Designing a minibinder for a mitochondrial-like ribosomal protein S6

How does a small helical protein cover a greasy patch while also satisfying the charges around it? That is the problem posed by this site on the 28S ribosomal protein S6, mitochondrial-like, from Enteropneusta (acorn worms). A helix and neighbouring strand offer isoleucines and a methionine among arginine, lysine and glutamate side chains.

Target sequence: MPRYEMALIFRALNRSETISAMKRVGESVIERGGQIRTIENLGEKDLPFKMVAHSQGYRRGRYIVMEFDGKPSIVSSMVEYLRRDVDVIRPAITKLRPFLNKTMECDGPKKIAPPRSLSDTM

Starting binder, 94 residues: SDEDIKLFKKELSEIKKEFKKSKKLGEEKEKKARQILIITLMAFYVLFFNEKGKEIKKIAKILRKGIRVLKKEDYREKLEEILDELEEEVKKYQ

Here is the predicted structure of the unmutated complex.
Amino acid sequence: MPRYEMALIFRALNRSETISAMKRVGESVIERGGQIRTIENLGEKDLPFKMVAHSQGYRRGRYIVMEFDGKPSIVSSMVEYLRRDVDVIRPAITKLRPFLNKTMECDGPKKIAPPRSLSDTM
Amino acid sequence: SDEDIKLFKKELSEIKKEFKKSKKLGEEKEKKARQILIITLMAFYVLFFNEKGKEIKKIAKILRKGIRVLKKEDYREKLEEILDELEEEVKKYQ
């Protein structure tokens, strides 16, 4: 099953609202037959430029990245959904590549695997 | 903070109820409830991860364990132990 990275910019929400927004997005992936693999919180940041979404302008946002598995049809459906979510300033979904065996050999050194926070993927 | 713990207690209780209900409704409902539980625990973990102190670090450790268990096919027996461990640990913050 293909794996995707979903890069989200949420409105600057409080902690309770942020939890709700993250759950809602994840549930939307599940409803479409997908599976959430990891969630990362990159924090609340100034946006590189003023962004307009849902008839309002934003200068700050919270960057959240999720990895999910799913059929390719989920991608277009999720983008349409996320564009309508009032808490989402900007969605972007990118397909992840499965592996790069020869690249590992060319670069040579293996590193000790880092401790996990939320992800078990290598 | 105390507000984060109170929110987590409330959500944990609700999710535990919903998961129990899902088991009675069939495999598809349980599968969805499992994934919603995973998302919820991950969300709390990534937002709660910036907390300091030994007690907060212990909740984070139990959350990481719970998320790992929930991703495995034999999660059911271990899940109840982990949810109980989480509830017991959060009670210490009253």

Every structure here is a computed model of the two proteins together, and every outcome is a prediction rather than a measurement.

At the start, the binder's second helix lies across target Ile19, Met22, Ile30 and the strand from Ile36 to Asn41, while its first helix and a loop bring acids to target Arg15 and Lys23. Each step is compared with the working design, the best one so far.

1. Gain, loss or no change from F19L/M42F/F44K/Y45F? On the binder's second helix, Met42 rests on target Arg37, Thr38 and Ile39, and Phe44 on target Ile19. Binder Phe19 and Tyr45 make no lasting contact. Result: a large predicted loss. The model finds no reliable placement for the variant. Crowding at position 42 or a charge beside target Ile19 could be responsible.

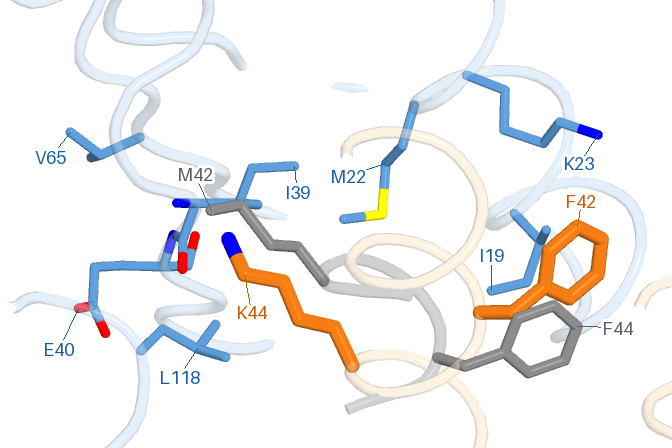
M42F/F44K laid onto the earlier pose near target Ile19 and Ile39, with old side chains gray, new ones orange and target residues blue. The close-ups each come from a single predicted structure, whose polar contacts are dashed; the text goes by what most predictions agree on, which may be fewer bonds.

2. Binder Ile36 touches target Glu27, and binder Ile39 meets target Gly26, Ile30 and Ile36. Imagine a version differing only by I36R/I39V: how would its affinity compare? Result: much lower predicted affinity, so the starting design stays. The complex is too uncertain to read. Losing hydrophobic surface on adjacent helical turns is only a tentative explanation.

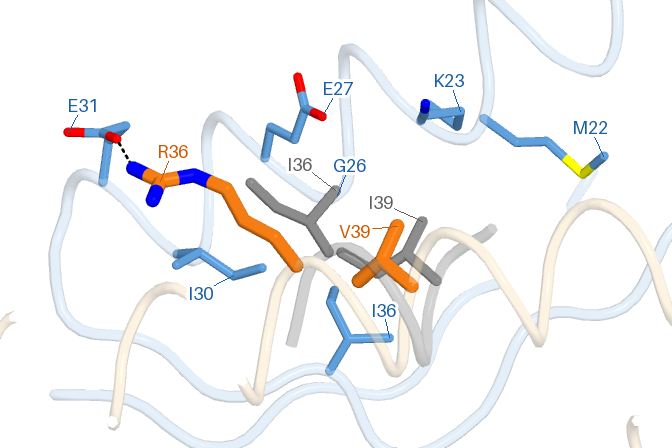
I36R/I39V with target Gly26, Glu27, Ile30 and Glu31.

3. Does binding go down after K20E/S22T/I36R/G53S? Of these binder residues, only Ile36 steadily touches the target, at Glu27. Result: no, it is predicted to go up, and all four changes enter the working design. Binder Arg36 still lies against target Glu27 and forms salt bridges with it and Glu31, while binder Val46 gains contact with target Met22. Matching an acidic patch probably helps, but I36R also appears in the losing step 2, so it cannot take sole credit.

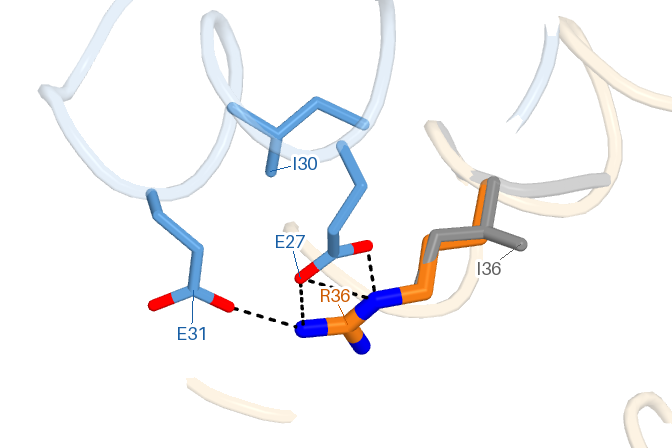
I36R with target Glu27, Ile30 and Glu31.

4. What is the binding outcome of D4N/E51D? Binder Asp4, on the first helix, and Glu51, in a loop, both form salt bridges with target Arg15. Result: a large predicted reduction. Binder Asn4 only grazes the arginine, and Asp51 has no lasting contact. One change removes a charge and the other shortens its reach, which likely explains the loss of both bridges.

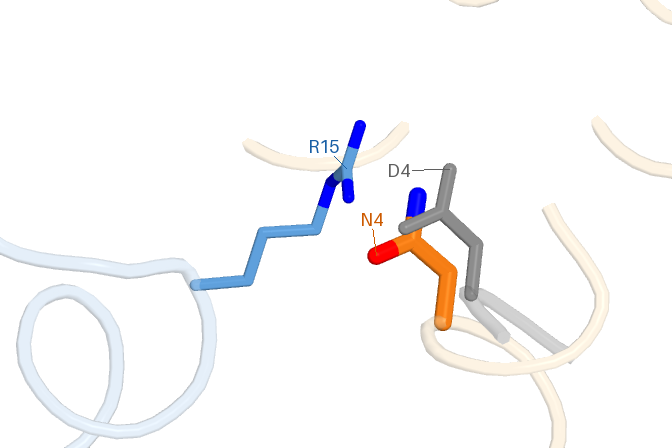
D4N beside target Arg15.

5. Does binding survive D4W/R36K/I39W/M42V intact? Binder Asp4 pairs with target Arg15, and Arg36 with target Glu27 and Glu31. Binder Ile39 sits over target Gly26 and its neighbours, and Met42 on the target strand. Result: no, it is predicted to weaken sharply. No dependable complex emerges. An oversized tryptophan at position 39 and the missing acid at position 4 are both plausible causes.

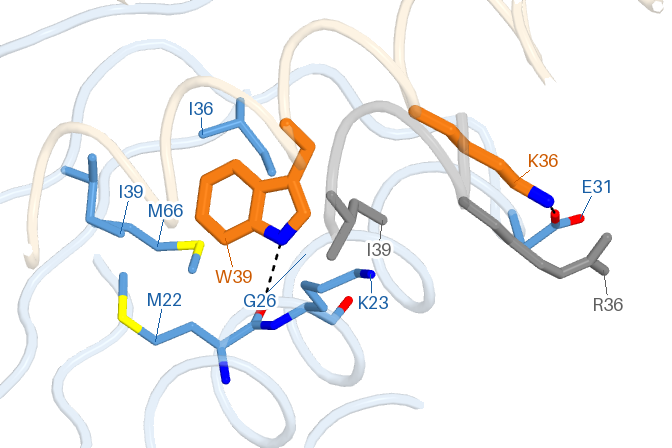
R36K/I39W with target Gly26, Glu31 and Ile36.

6. Gain, loss or no change from K32L/Q35I/T40N/F44Y? Binder Lys32 and Gln35 both touch target Ile30, the lysine also pairing with target Glu31 and the glutamine hydrogen-bonding to the backbone of target Ile36. Binder Thr40 meets target Lys23, and Phe44 meets target Ile19. Result: a large predicted loss. The binder's position becomes uncertain, perhaps because leucine and isoleucine cannot replace those polar links.

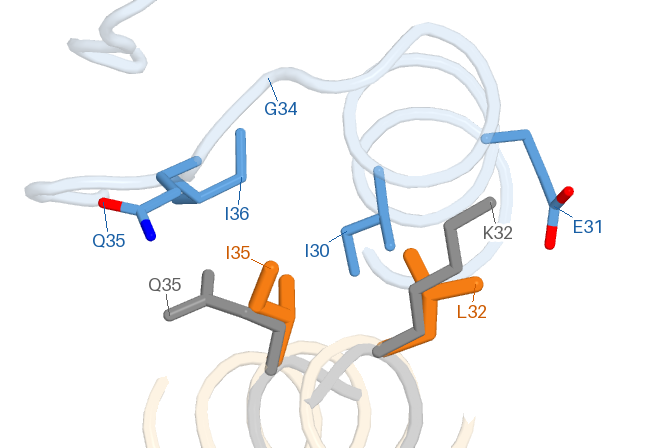
K32L/Q35I laid onto the earlier pose, with target Ile30, Glu31 and Ile36.

7. Binder Asp4 and Glu51 pair with target Arg15, binder Glu11 pairs with target Lys23, and binder Ala43 lies against target Met22. How would a version carrying D4Y/E11R/A43L/E51K compare? Result: far lower predicted affinity. There is no trustworthy pose to inspect. Removing three acids, two of them for positive residues, probably sets up repulsion, and leucine may not fit where alanine does.

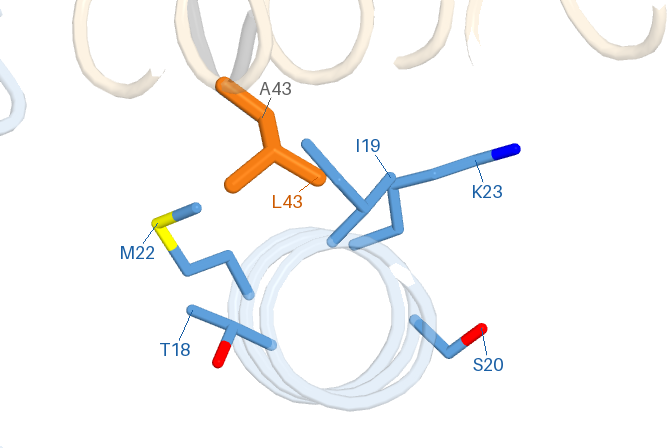
A43L laid onto the earlier pose, with target Ile19, Met22 and Lys23.

8. Does binding drop after I39V/D74N? Binder Ile39 contacts target Lys23, Gly26, Ile30 and Ile36, while binder Asp74, in a loop, has no regular partner on the target. Result: no, predicted binding rises, and both changes are carried forward. Binder Val39 keeps target Gly26 and Ile36, and binder Met42 regains target Arg37. A smaller side chain may let the helix settle, though D74N could contribute. The working design now contains both changes from step 2, and the contacts do not explain why they fare better in this background.

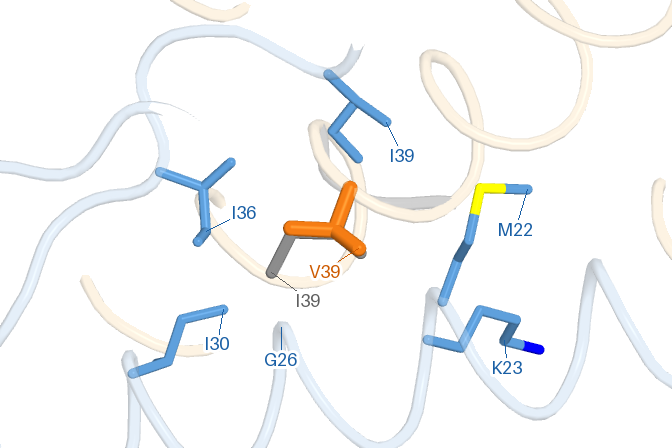
I39V, with the earlier binder laid onto the variant's pose, near target Gly26, Ile30 and Ile36.

9. What comes of R68N/K72Y? Neither binder Arg68, on the third helix, nor Lys72, in the following loop, holds a steady contact with the target. Result: a large reduction in predicted binding. The replacements make no steady contact either, so the interface offers no explanation.

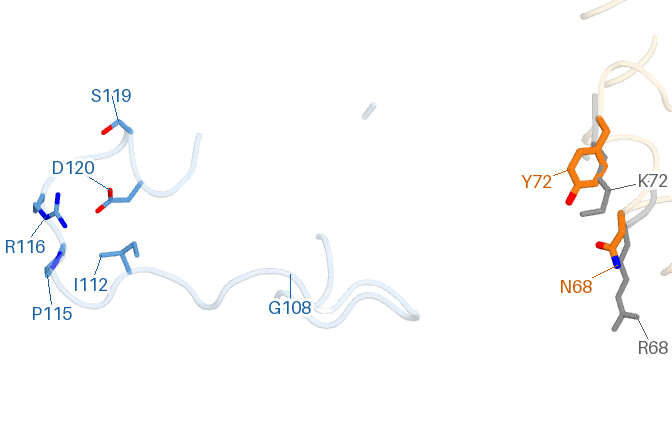
R68N/K72Y with target Ile112, Pro115, Arg116 and Asp120.

10. Does binding survive V39N/L47E intact? Binder Val39 touches target Gly26 and Ile36. Binder Leu47 nestles against target Thr18, Ile19 and Met22 and makes a backbone hydrogen bond to target Arg15. Result: no, it weakens greatly in the prediction. Yet binder Asn39 hydrogen-bonds to the backbone of target Lys23, and Glu47 adds a salt bridge to target Arg15 and a hydrogen bond to target Asn41. Stripping water from polar groups in greasy surroundings probably costs more than these bonds repay.

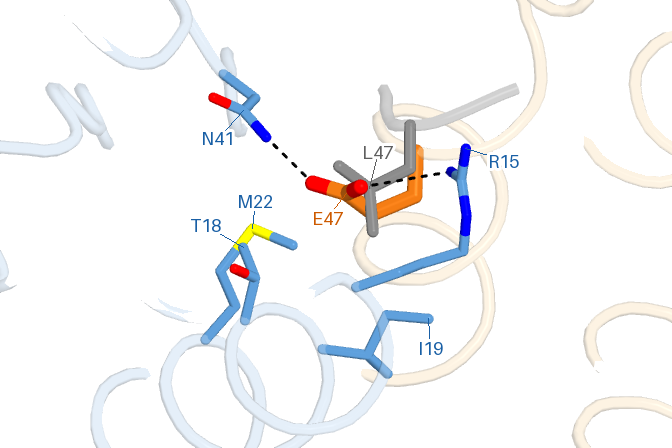
L47E with target Arg15, Ile19, Met22 and Asn41.

11. Gain, loss or no change from K31R/R36M/L47I/F48I? Binder Arg36 bridges target Glu27 and Glu31, and Leu47 covers the patch around target Ile19. Binder Phe48 only brushes target Arg15, and Lys31 has no steady partner. Result: a predicted loss, though a milder one than the earlier losses. Binder Arg31 bonds to the target backbone at Ile30 and Gly34, both new isoleucines touch target Ile19, and Met36 lies along target Lys23, Glu27 and Ile30. The missing salt bridges, along with lost contacts from binder Met42 and Val46, may outweigh these additions.

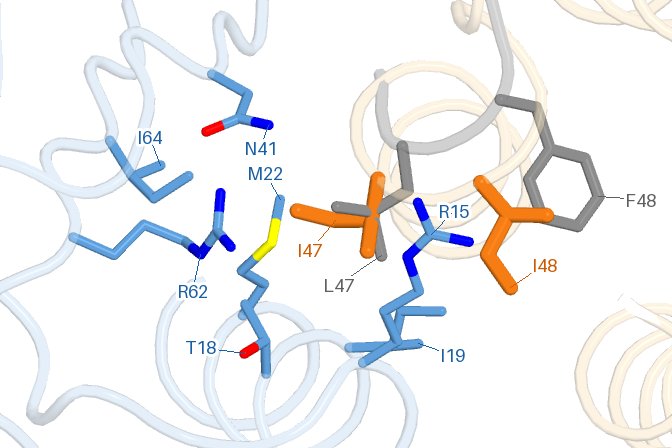
L47I/F48I with target Arg15, Thr18, Ile19 and Met22.

12. Binder Gln35 hydrogen-bonds to the backbone of target Ile36, and binder Leu47 covers target Thr18, Ile19 and Met22. Picture the working design with Q35K/L47Q: how would its affinity compare? Result: much lower, as modelled. The binder shifts, leaving its Lys35 with only target Ile30 and its Gln47 with only target Ile19. The second helix seems to lose its grip at two separate points.

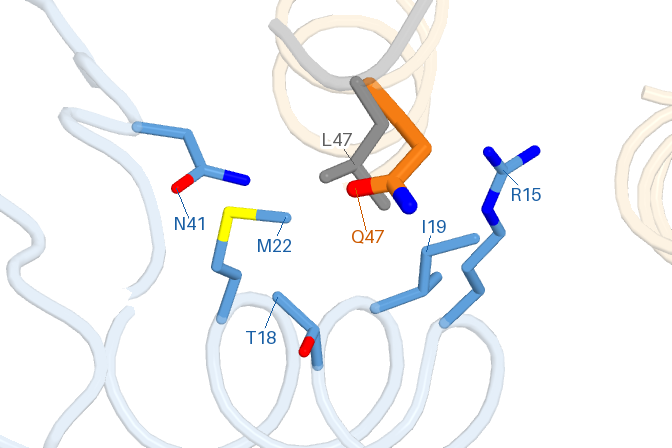
L47Q with target Thr18, Ile19 and Met22.

13. Does binding fall after V39W/V46Y? Binder Val39 faces target Gly26 and Ile36, and binder Val46 meets target Met22, Ile39 and Asn41. Result: yes, it is predicted to fall steeply. The model cannot place the binder with confidence. Large rings in spaces that suit valine would plausibly hold the helix off the target.

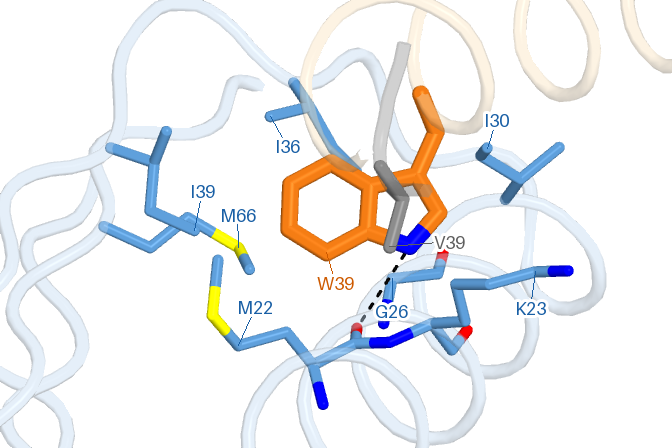
V39W with target Gly26, Ile30 and Ile36.

14. What is the outcome of L7V/V46F? Binder Leu7 touches target Ser16, and binder Val46 sits between target Met22 and the strand. Result: a large reduction in predicted binding. Binder Val7 no longer holds its contact, Phe46 lies on target Ile39 and Glu40, and neither binder Phe46 nor Leu47 reaches target Met22. The ring may lift this end of the helix, although its effect cannot be separated from that of L7V.

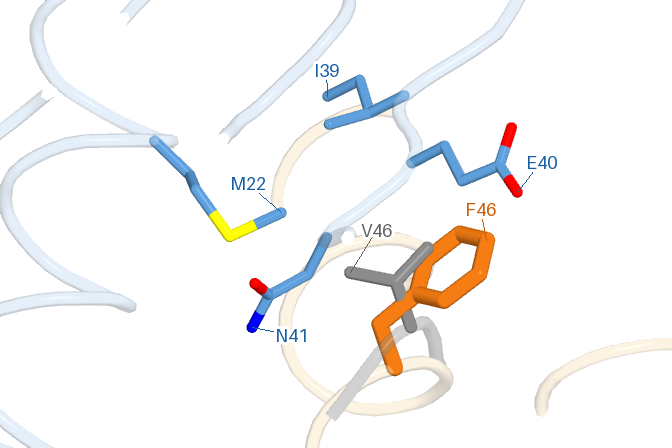
V46F with target Met22, Ile39, Glu40 and Asn41.

15. Does binding come through M42I/L47Y/E51R/R64L intact? Binder Met42 lies on the target strand, Leu47 covers the patch around target Ile19, and Glu51 pairs with target Arg15. Binder Arg64 has no lasting contact. Result: no, predicted binding is much weaker. The binder docks differently, with its Ile42 on target Tyr63, Tyr47 on target Phe49 and Leu64 on target Thr94. Extra bulk at position 47 and a reversed charge at 51 may make the original site unfavourable.

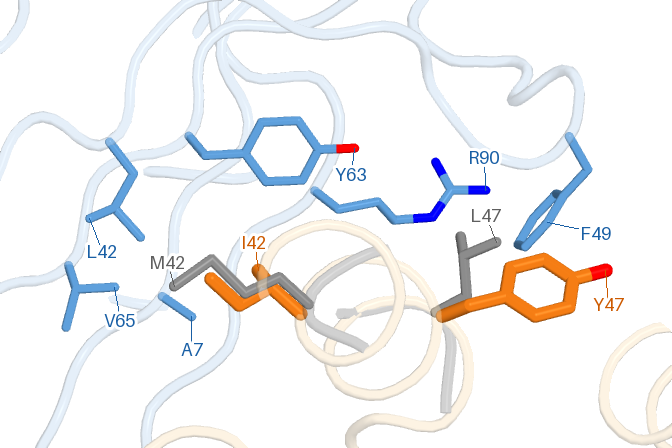
M42I/L47Y, with the earlier binder laid onto the variant's pose, near target Phe49 and Tyr63.

16. Gain, loss or no change from D4G/L47F/E51L/R68L? Binder Asp4 and Glu51 hold target Arg15, Leu47 occupies the adjoining hydrophobic patch, and Arg68 has no steady target contact. Result: a large predicted loss. No convincing pose appears. As in step 4, both salt bridges to the arginine are given up, so the phenylalanine need not be the cause.

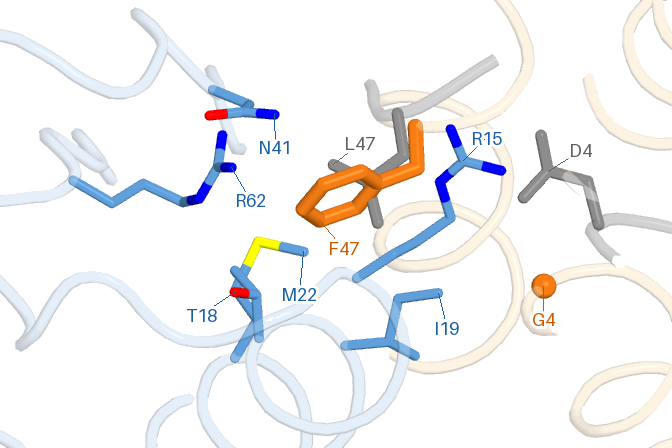
D4G/L47F with target Arg15, Ile19 and Met22.

17. Binder Leu47 spans target Thr18, Ile19 and Met22, whereas Lys65, on the binder's third helix, makes no lasting contact. How would a version with L47A/K65E compare? Result: far lower predicted affinity. Binder Ala47 keeps the backbone hydrogen bond to target Arg15 but otherwise reaches only target Ile19, and binder Arg36 loses its salt bridge to target Glu27. Binder Glu65 finds no partner. An underfilled patch is the likeliest reason, though the charge reversal may also matter.

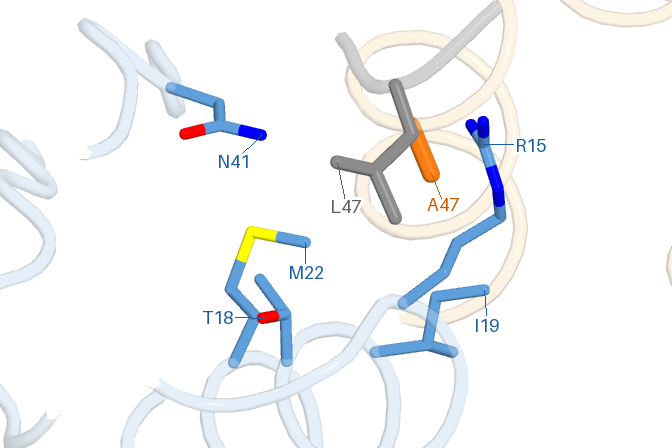
L47A with target Arg15, Thr18, Ile19 and Met22.

The best design is the one from step 8. It carries K20E/S22T/I36R/I39V/G53S/D74N, has a confidently modelled interface, and is predicted to bind far better than the start.

Final sequence: SDEDIKLFKKELSEIKKEFEKTKKLGEEKEKKARQRLIVTLMAFYVLFFNEKSKEIKKIAKILRKGIRVLKKENYREKLEEILDELEEEVKKYQ

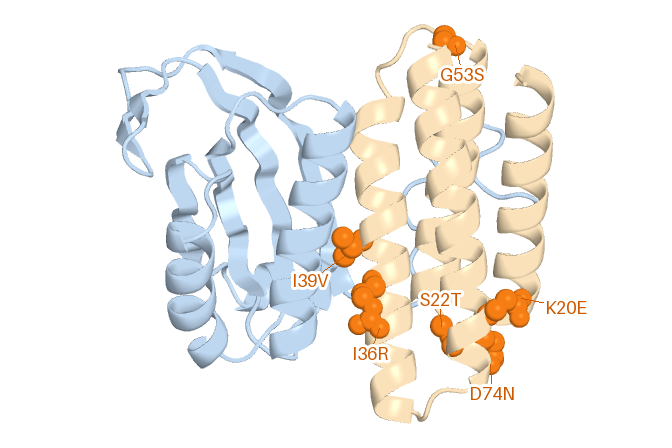
The whole final complex, with the target pale blue, the binder pale orange and side chains that differ from the start as orange spheres.

The predictions favour a binder helix with a closely fitted hydrophobic face. Compact residues suit its centre: Val39 over target Gly26, and Ala43 and Val46 against target Met22. Binder Met42 lies along the target strand, Phe44 meets target Ile19, and Leu47 spans target Thr18, Ile19 and Met22. Every variant that replaces Leu47 fares worse, though always alongside other changes.

Around that face, the predictions favour complementary polar groups. Binder Asp4 and Glu51 pair with target Arg15, and binder Glu11 with target Lys23. Binder Lys32 and Arg36 meet the target's acidic Glu27 and Glu31 patch, while binder Gln35 hydrogen-bonds to the strand's backbone.

They argue against aromatic bulk at binder positions 39 and 46, polar or very small side chains at 47, and removing or reversing the acids beside target Arg15. Because no change is tested alone, these preferences are inferences, and steps 2, 8 and 9 suggest that residues without steady target contacts can also sway the predicted outcome.